The target is ketohydroxyglutarate aldolase from Azospirillaceae, or possibly one domain of it: MPKITVNVLIADDKMDKFDEVIRACRRAGLQVEQEMPLTGTVTGLIESDVFDSLREIEGVSAVEVSRHIRTPPPIDQIQ

The starting binder is a nanobody of 117 residues: QVQLQESGGGLVQAGGSLRLSCAASGSTSGISIMGWYRQAPGKQRELVAVILRRSTNYADSVKGRFTISRDNAKNTVYLQMDSLRPEDTAVYYCNAFDFGNGGTDYWGQGTQVTVSS

Computed backbone of the complex, before any changes:
């Protein structure tokens, strides 16, 4: 399956566990490309048929699909 | 606090099947993600399959051939490996991730799977 770029938003009440949430995302198959701890966001690659599973992870408040090209998502693409 | 005990590895001919088991014991209530990784000689450890509360994810190389499942009553995760190929030869490790305990990974000792042509 092709990989897609996603933005994973960490819940406000789990910001003190940012690294733990990212490790969980990696266990679920996220290939992390960029971490933004101040905003609670991580960007990475995951197979397109399994990215929804990231929403099951404790501390993940949102998962948003970015453009298919491998660039960081523009801020204005986050809805 | 969590102990993982693997079994089921061995030698099998290509095209054959094996079933790996990983029994978790100890303080397991915080474990939400379990999975199987493998490491072949000269390669890095790679994800094979992971099971979450509702979802399963597989490496592309094993999709359609391997199936991960869980028996919550026994705190045991299984990896059914069908249509085995020589490139599946590796040490297979069970992993459990405990988010509540500081994001701790627990690993089994590994079980050797060898697939002969």
């Amino acid at each position: 399956m092709p990989k897609i770029t996603v933005n994973v938003l960490i819940a406000d009440d789990k910001m003190d566990k940012f690294d733990e949430v990212i490790r969980a995302c990696r266990r679920a198959g996220l290939q992390v490309e960029q971490e933004m701890p101040l905003t609670g966001t991580v960007t990475g690659l995951i197979e397109s048929d399994v990215f929804d599973s990231l929403r099951e992870i404790e501390g993940v408040s949102a998962v948003e699909v970015s453009r298919h090209i491998r660039t960081p998502p523009p801020i204005d693409q986050i809805q | 606090q969590v102990q993982l005990q693997e079994s089921g590895g061995g030698l099998v001919q290509a095209g054959g099947s094996l079933r790996l088991s990983c029994a978790a014991s100890g303080s397991t209530s915080g474990i939400s993600i379990m999975g199987w990784y493998r490491q072949a000689p000269g390669k890095q450890r790679e994800l094979v399959a992971v099971i979450l509360r509702r979802s399963t994810n597989y490496a592309d190389s094993v999709k359609g051939r391997f199936t991960i499942s869980r028996d919550n009553a026994k705190n045991t995760v299984y990896l059914q490996m069908d249509s085995l190929r020589p490139e599946d030869t590796a040490v297979y490790y069970c992993n459990a991730f405990d988010f509540g305990n500081g994001g701790t990974d627990y690993w089994g000792q590994g079980t050797q799977v060898t697939v002969s042509s």

We number each chain sequentially, without an antibody numbering scheme. The site centers on a helical stretch of the target carrying Glu20, Val21, Arg23, Ala24, Arg27 and Ala28, and on a second with Ser53 and Glu56. Nearby loops contribute Lys14, Lys17, Ile57 and Glu58. The nanobody's CDR3 lies along the first stretch, and its CDR2 meets the second. Every structure and outcome here is a computed prediction, untested by experiment.

Each change is made in the binder, and each variant is compared with the parent sequence, meaning the best design so far.

We begin in CDR2 with Arg53His and Ser55Tyr. Both original residues hydrogen-bond to the target's Glu56 through the backbone, and the serine adds a side-chain bond and rests against the target's Ser53. The variant ranks far worse. It has no reliable predicted placement on the target. A bulky ring may crowd this close approach, though we cannot separate the two changes.

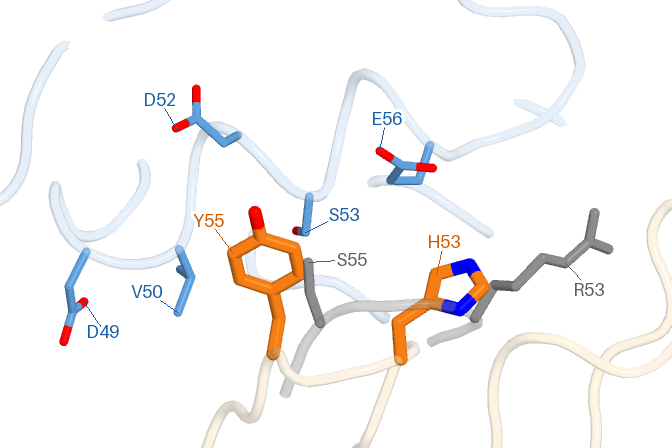
Ser55Tyr and Arg53His near the target's Ser53 and Glu56, with old side chains in gray, new ones in orange and target residues in blue. Only one of the repeated predictions is pictured each time, with dashes for its possible hydrogen bonds; the text counts only contacts that most of the models share.

Next, Arg54Glu reverses the charge of a CDR2 residue that lies against the target's Glu56 and makes a backbone hydrogen bond to it. The change is predicted to be neutral, and the parent sequence stays. Glutamate keeps the same contacts, which suggests that the backbone matters more here than the charge.

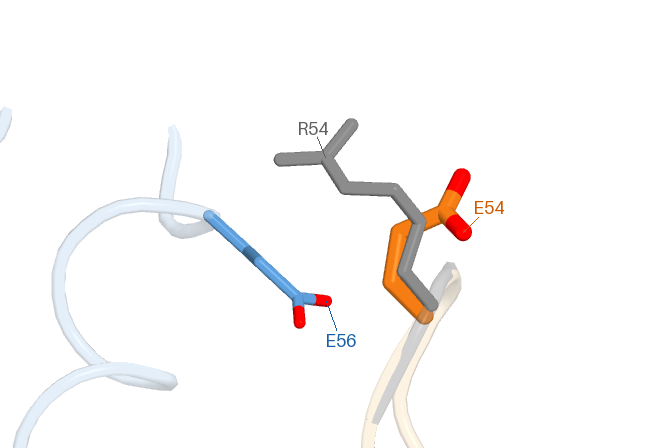
Arg54Glu beside the target's Glu56.

Now we pair Ile33Leu with Ser55Ala. Ile33, in CDR1, touches the target's Ala24 and Arg27, while Ser55 bonds to its Glu56. The result ranks about level with the parent sequence and is not kept. Leucine preserves the contacts of isoleucine, and alanine retains the backbone bond, with some reshuffling nearby around the target's Arg27 and Ala28. The serine hydroxyl seems dispensable.

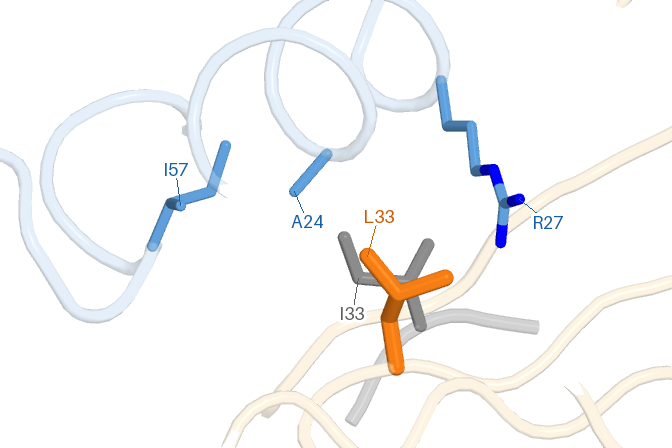
Ile33Leu with the target's Ala24, Arg27 and Ile57.

In CDR3 we try Phe97Tyr and Phe99Leu. Phe97 sits against the target's Arg23, Ala24 and Arg27, and Phe99 spans its Lys14, Lys17, Glu20, Val21 and Glu58. The pair is predicted to be beneficial, and both changes enter the parent sequence. Tyrosine keeps the ring contacts and adds hydrogen bonds to Arg23 and the backbone of Glu20. Leucine withdraws from the lysines but still covers Val21. The binder's Asn57 also gains a bond to the backbone of the target's Arg27. Added polar contacts could explain the gain, but neither change is tested alone.

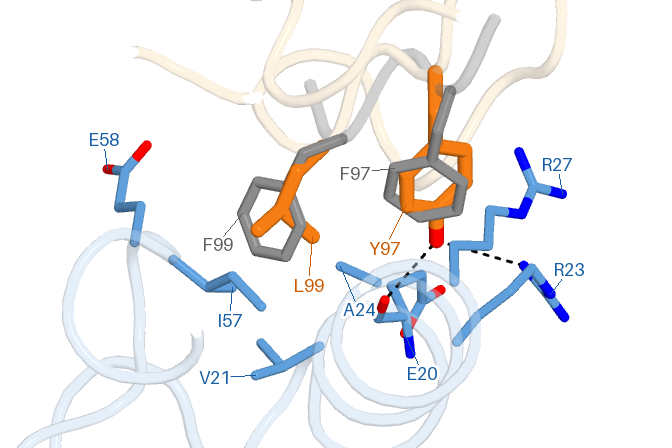
Phe97Tyr and Phe99Leu among the target's Glu20, Val21, Arg23, Ala24 and Arg27.

Arg54Glu returns on this new background, where the arginine meets the target's Glu56 only through a backbone hydrogen bond. The ranking hardly moves, and arginine stays. Glutamate keeps that bond and leans against Glu56, while the binder's Tyr97 loses its bond to the target's Arg23. Position 54 again looks indifferent to charge.

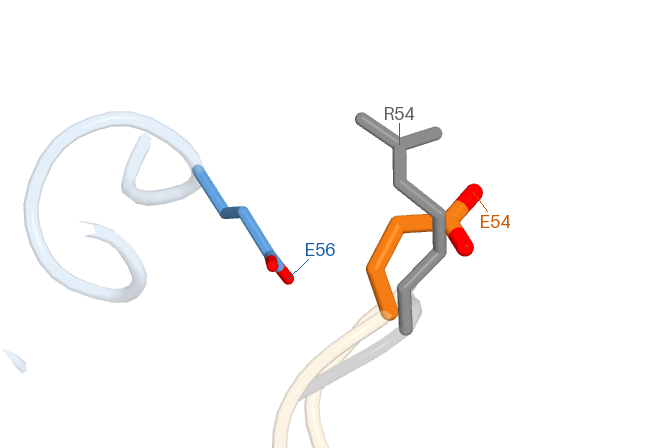
Arg54Glu and the target's Glu56.

The next variant combines Ile33Arg and Gly100Gln. Ile33 now contacts the target's Ala24, and Gly100, in CDR3, just grazes its Lys17. These changes are expected to hurt badly. The predicted arrangement is too uncertain to read. Plausibly, a long, positive side chain is a poor match for a small nonpolar spot flanked by the target's Arg23 and Arg27, though the glutamine may contribute.

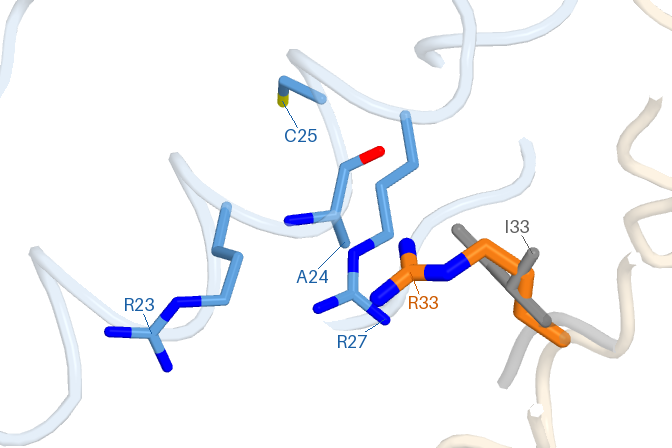
Ile33Arg, laid onto the earlier design's pose, near the target's Arg23, Ala24 and Arg27.

At the same positions, facing the target's Ala24 and Lys17, we try Ile33Leu and Gly100Glu. This variant ranks better and becomes the parent sequence. Leucine stays on Ala24, and glutamate forms a salt bridge with the target's Lys14, although it also lies against the like-charged Glu58. The binder's Leu99 leaves Glu58, and its Tyr97 loses the bond to the target's Arg23. The salt bridge is a tempting explanation, but the gain belongs to the pair.

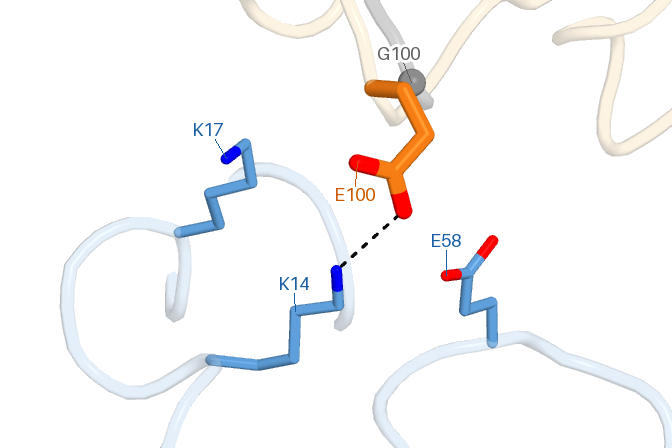
Gly100Glu with the target's Lys14, Lys17 and Glu58.

Leu33Val and Tyr97Glu come next. The leucine covers the target's Ala24, and the tyrosine lies over its Arg23, Ala24 and Arg27 while bonding to the backbone of Glu20. The combination is predicted to be strongly deleterious. Glutamate does form salt bridges with both arginines, but the Glu20 bond goes, valine scarcely reaches Ala24, and the binder's Leu99 slips off the target's Val21. Charge pairing apparently cannot replace the lost nonpolar fit.

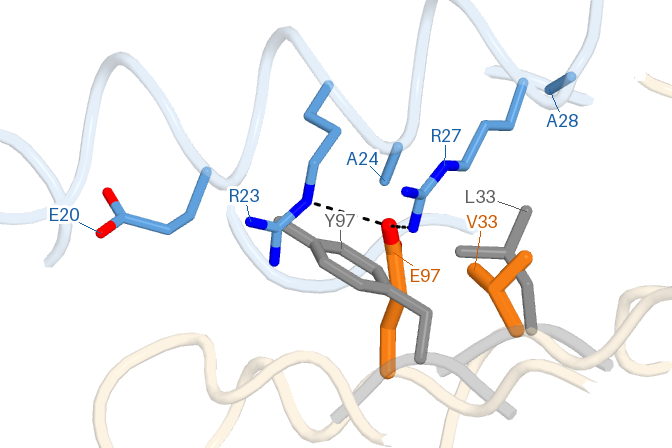
Tyr97Glu and Leu33Val facing the target's Glu20, Arg23, Ala24 and Arg27.

Now consider Leu52Arg with Glu100Lys. Leu52, in CDR2, touches the target's Ala28, Glu56 and Ile57, and Glu100 pairs with its Lys14. The variant ranks worse. The binder adopts a different pose, with the arginine making a salt bridge to the target's Asp12 and hydrogen bonds to the backbone of its Ile10 and Thr39. Positive charges may suit the original site poorly, since one replaces a nonpolar contact and the other would face lysines.

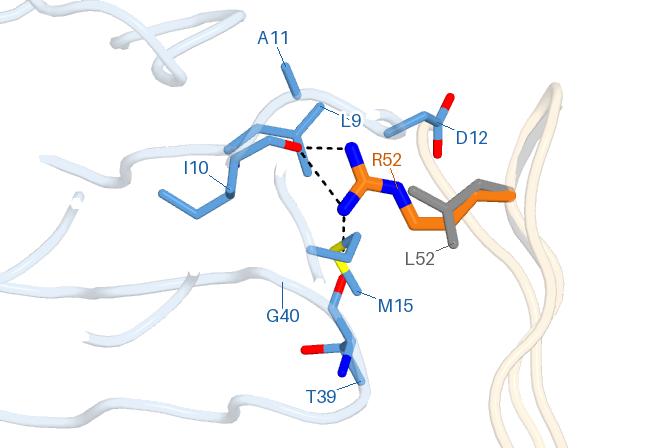
Leu52Arg, with the old binder laid onto the new pose, near the target's Ile10, Asp12, Met15 and Thr39.

Ser55Gly removes the side chain that touches the target's Ser53 and hydrogen-bonds to its Glu56. The change is expected to help, and we carry it forward. Only the backbone bond to Glu56 remains, so no added contact explains the gain. Glycine may let the loop turn more comfortably or sit closer to the helix.

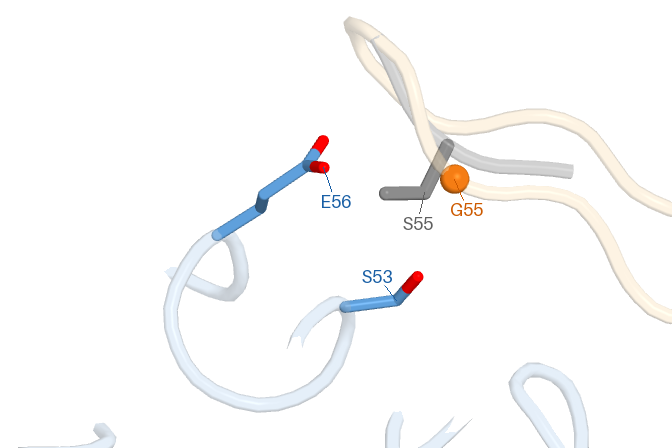
Ser55Gly beside the target's Ser53 and Glu56.

We then combine Val50Glu and Gly55Tyr in CDR2. The binder's Val50 rests against the target's Arg27, and Gly55 makes its backbone bond to the target's Glu56. The ranking drops sharply. No dependable complex emerges. Tyrosine at 55 appeared in an earlier large loss, so we cannot tell what the glutamate itself does.

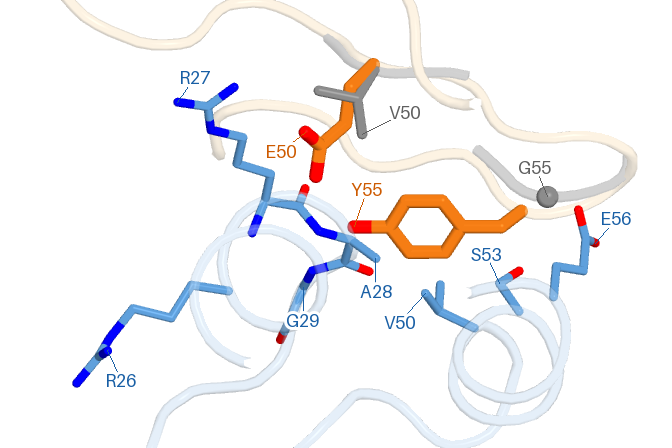
Gly55Tyr and Val50Glu, laid onto the earlier design's pose, near the target's Arg27, Ala28, Ser53 and Glu56.

Leu33Ile and Leu99Phe restore two starting residues, replacing leucines that touch the target's Ala24 and its Glu20 and Val21, respectively. Together they are predicted to be deleterious. Isoleucine still meets Ala24, and phenylalanine again extends to the target's Lys14, Lys17 and Glu58. The contacts do not explain the loss, although the ring might compete for space with the binder's Glu100.

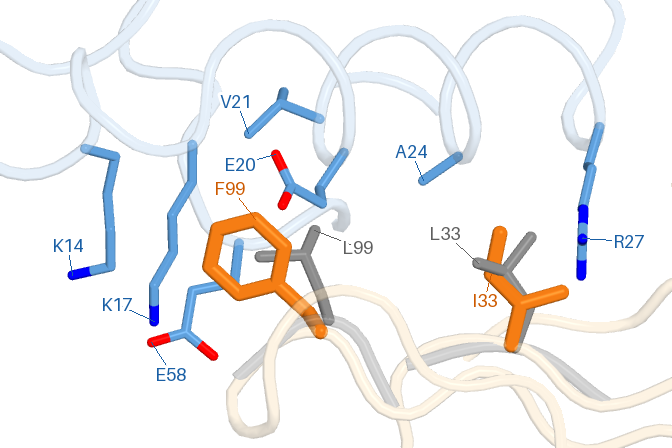
Leu99Phe and Leu33Ile with the target's Lys14, Lys17, Glu20, Val21, Ala24 and Glu58.

Another CDR2 variant carries Val50Asp and Thr56Ser. The valine contacts the target's Arg27, while the threonine only brushes the target's Val50 and Ser53. This one ranks far worse. Its position on the target is unresolved. Since the threonine change is mild, a likely cause is the cost of burying a charge in place of the binder's valine, even with an arginine nearby.

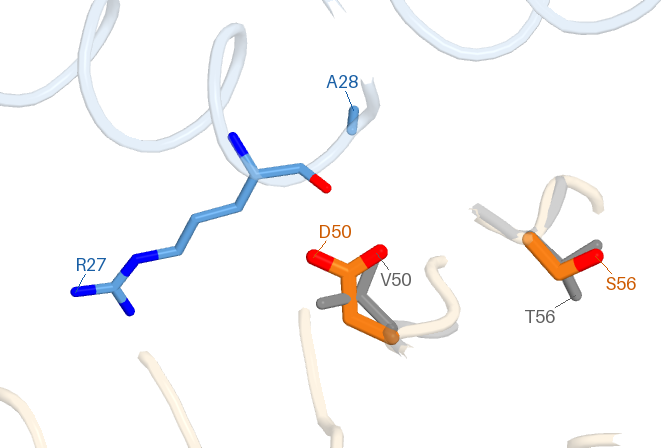
Val50Asp and Thr56Ser, laid onto the earlier design's pose, with the target's Arg27 and Ala28.

Next are Leu33Ile, at the contact with the target's Ala24, and Gly55Lys, at the backbone bond to its Glu56. The pair is expected to hurt considerably. Yet both contacts survive, and lysine adds a salt bridge to the target's Asp52 while lying along its Ser53 and Glu56. Those contacts give no reason for the drop. A long side chain may strain the turn, with the isoleucine possibly sharing the cost.

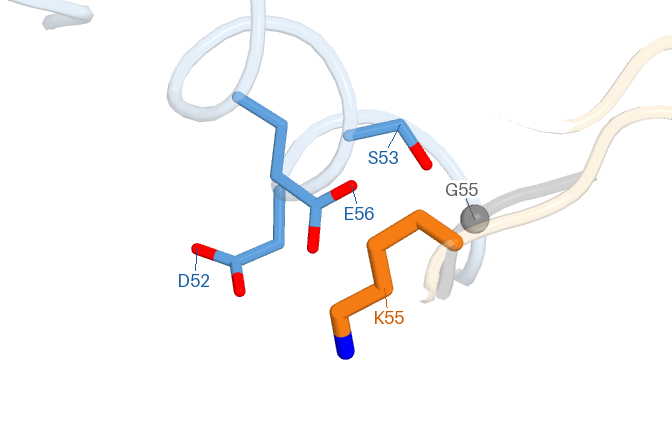
Gly55Lys near the target's Asp52, Ser53 and Glu56.

Gly55Tyr and Gly102Pro replace two glycines, one bonded to the target's Glu56 and the other, in CDR3, lightly touching its Glu20. The prediction is strongly deleterious. Tyrosine lies across the target's Asp52, Ser53 and Glu56 without the backbone bond. Proline just reaches the target's Lys17, and the binder's Gly103 loses its backbone bond to the target's Arg23. Both loops may be pushed out of their preferred shapes.

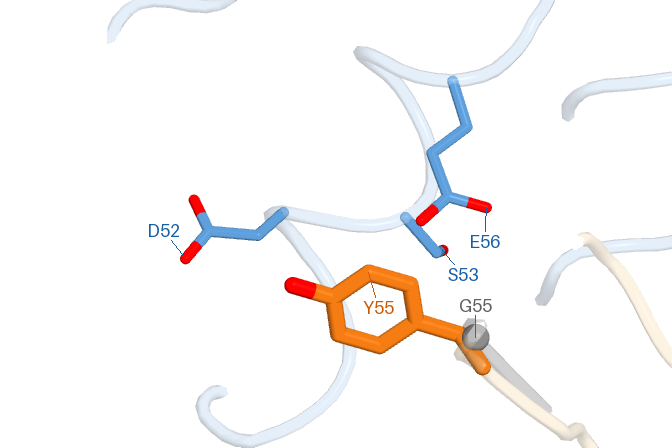
Gly55Tyr against the target's Asp52, Ser53 and Glu56.

We move to Leu52Phe with Asn95Arg. Leu52 now sits on the target's Glu56 and Ile57, and Asn95, in CDR3, has only slight contact with its Arg27. The variant falls far below the parent sequence. It cannot be placed with confidence. The ring may be too large, or the new arginine may repel the target's Arg27.

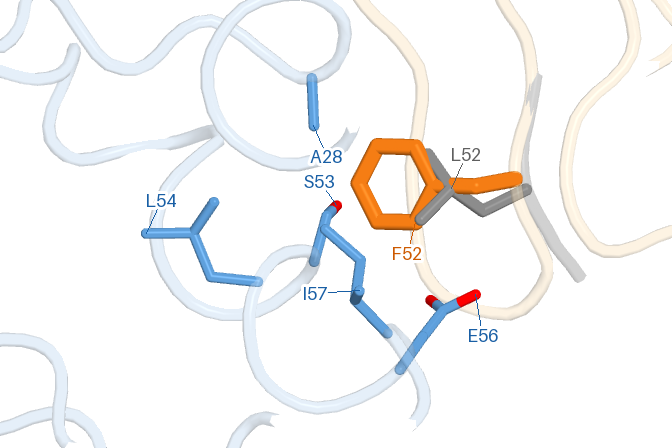
Leu52Phe, laid onto the earlier design's pose, near the target's Ala28, Glu56 and Ile57.

Then come Asn57Trp and Tyr97Val. Asn57, in CDR2, bonds to the backbone of the target's Arg27 and touches its Ala28 and Gly29. Tyr97 covers the target's Arg23, Ala24 and Arg27 and bonds to Glu20. A large loss is predicted. With no trustworthy structure, we can only infer that giving up side chains that both fit the helix and bond to its backbone is costly.

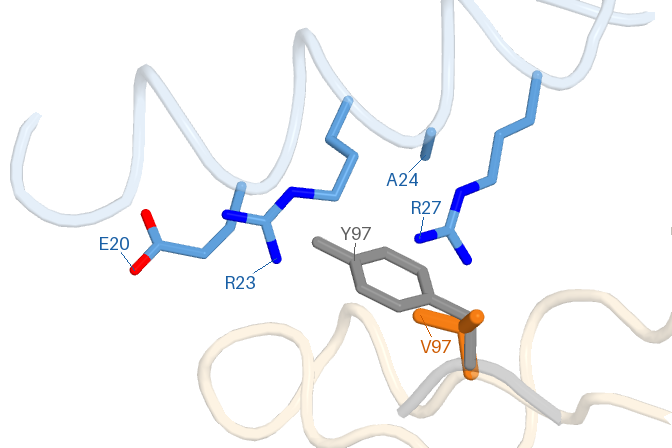
Tyr97Val, laid onto the earlier design's pose, facing the target's Glu20, Arg23, Ala24 and Arg27.

Leu52Phe is now paired with Asp105Asn. The leucine meets the target's Glu56 and Ile57, and Asp105, in CDR3, forms a salt bridge with its Arg27. These changes rank far worse. The binding mode is again uncertain. Asparagine cannot supply the charge pair, but phenylalanine has now appeared in two large losses, so crowding at 52 is also a candidate.

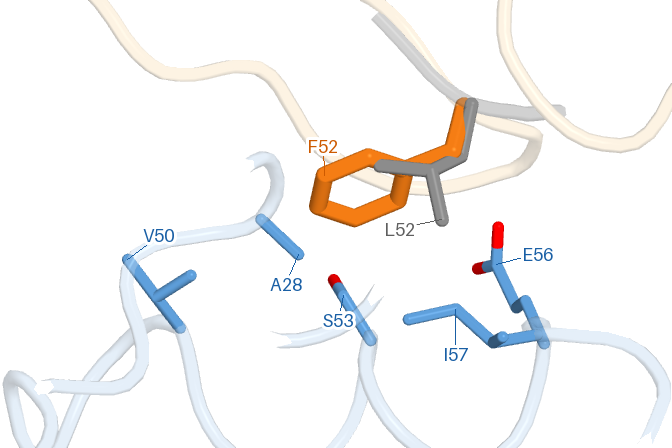
Leu52Phe with the target's Ala28, Ser53, Glu56 and Ile57.

We also try Gly55Tyr alone, replacing the glycine whose backbone bonds to the target's Glu56. It is predicted to be strongly deleterious. The ring rests on the target's Asp52, Ser53 and Glu56, and the backbone bond is lost. The binder's Arg54 gains a salt bridge to Glu56 and its Tyr97 a bond to the target's Arg23, evidently without compensating. Tyrosine at 55 is thus enough for a large loss, probably because it disturbs the loop's close approach.

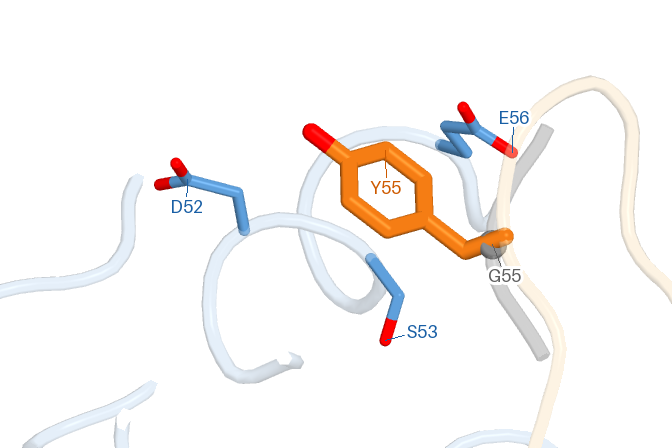
Gly55Tyr over the target's Asp52, Ser53 and Glu56.

The best design overall carries Ile33Leu, Ser55Gly, Phe97Tyr, Phe99Leu and Gly100Glu. It ranks far better than the start, and its interface is predicted with confidence.

Its sequence is: QVQLQESGGGLVQAGGSLRLSCAASGSTSGISLMGWYRQAPGKQRELVAVILRRGTNYADSVKGRFTISRDNAKNTVYLQMDSLRPEDTAVYYCNAYDLENGGTDYWGQGTQVTVSS

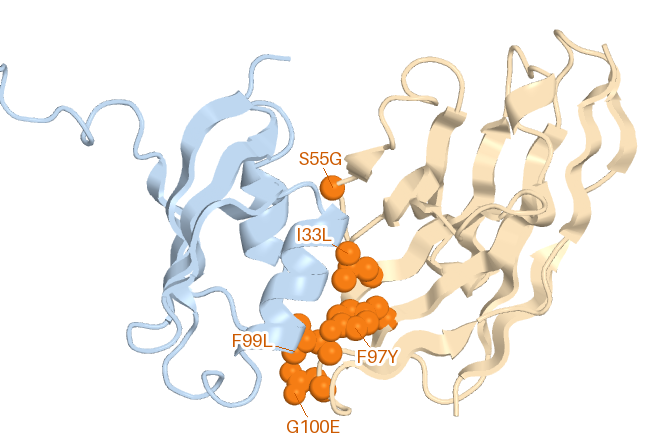
The final complex, with the target in pale blue, the binder in pale orange and side chains that differ from the start as orange spheres.

So what does this target want? Along its first helix, the predictions favor a close nonpolar fit edged with polar bonds. The binder offers Leu33 to Ala24, Leu99 to Glu20 and Val21, and Tyr97 to the surface around Arg23, Ala24 and Arg27, with a hydrogen bond to the backbone of Glu20. The target's Arg27 is a hub, meeting the binder's Tyr37, Val50, Asn57 and Asp105. At the edge, an acid at binder position 100 can reach the target's lysines, pairing with Lys17 in the final model. Most of these preferences come from paired changes, so the individual shares are uncertain.

At the target's Glu56, the predictions favor backbone hydrogen bonds from binder positions 53 to 55, with glycine at 55 and leucine at 52 against the target's Ile57. Position 54 accepts arginine or glutamate. The clearest thing to avoid is bulk at 55. Variants with an acid at 50, a larger residue at 52, arginine or valine at 33, or no ring at 97 also rank worse. Across this site, the predictions favor preserving the fit and the backbone bonds over adding a salt bridge at their expense.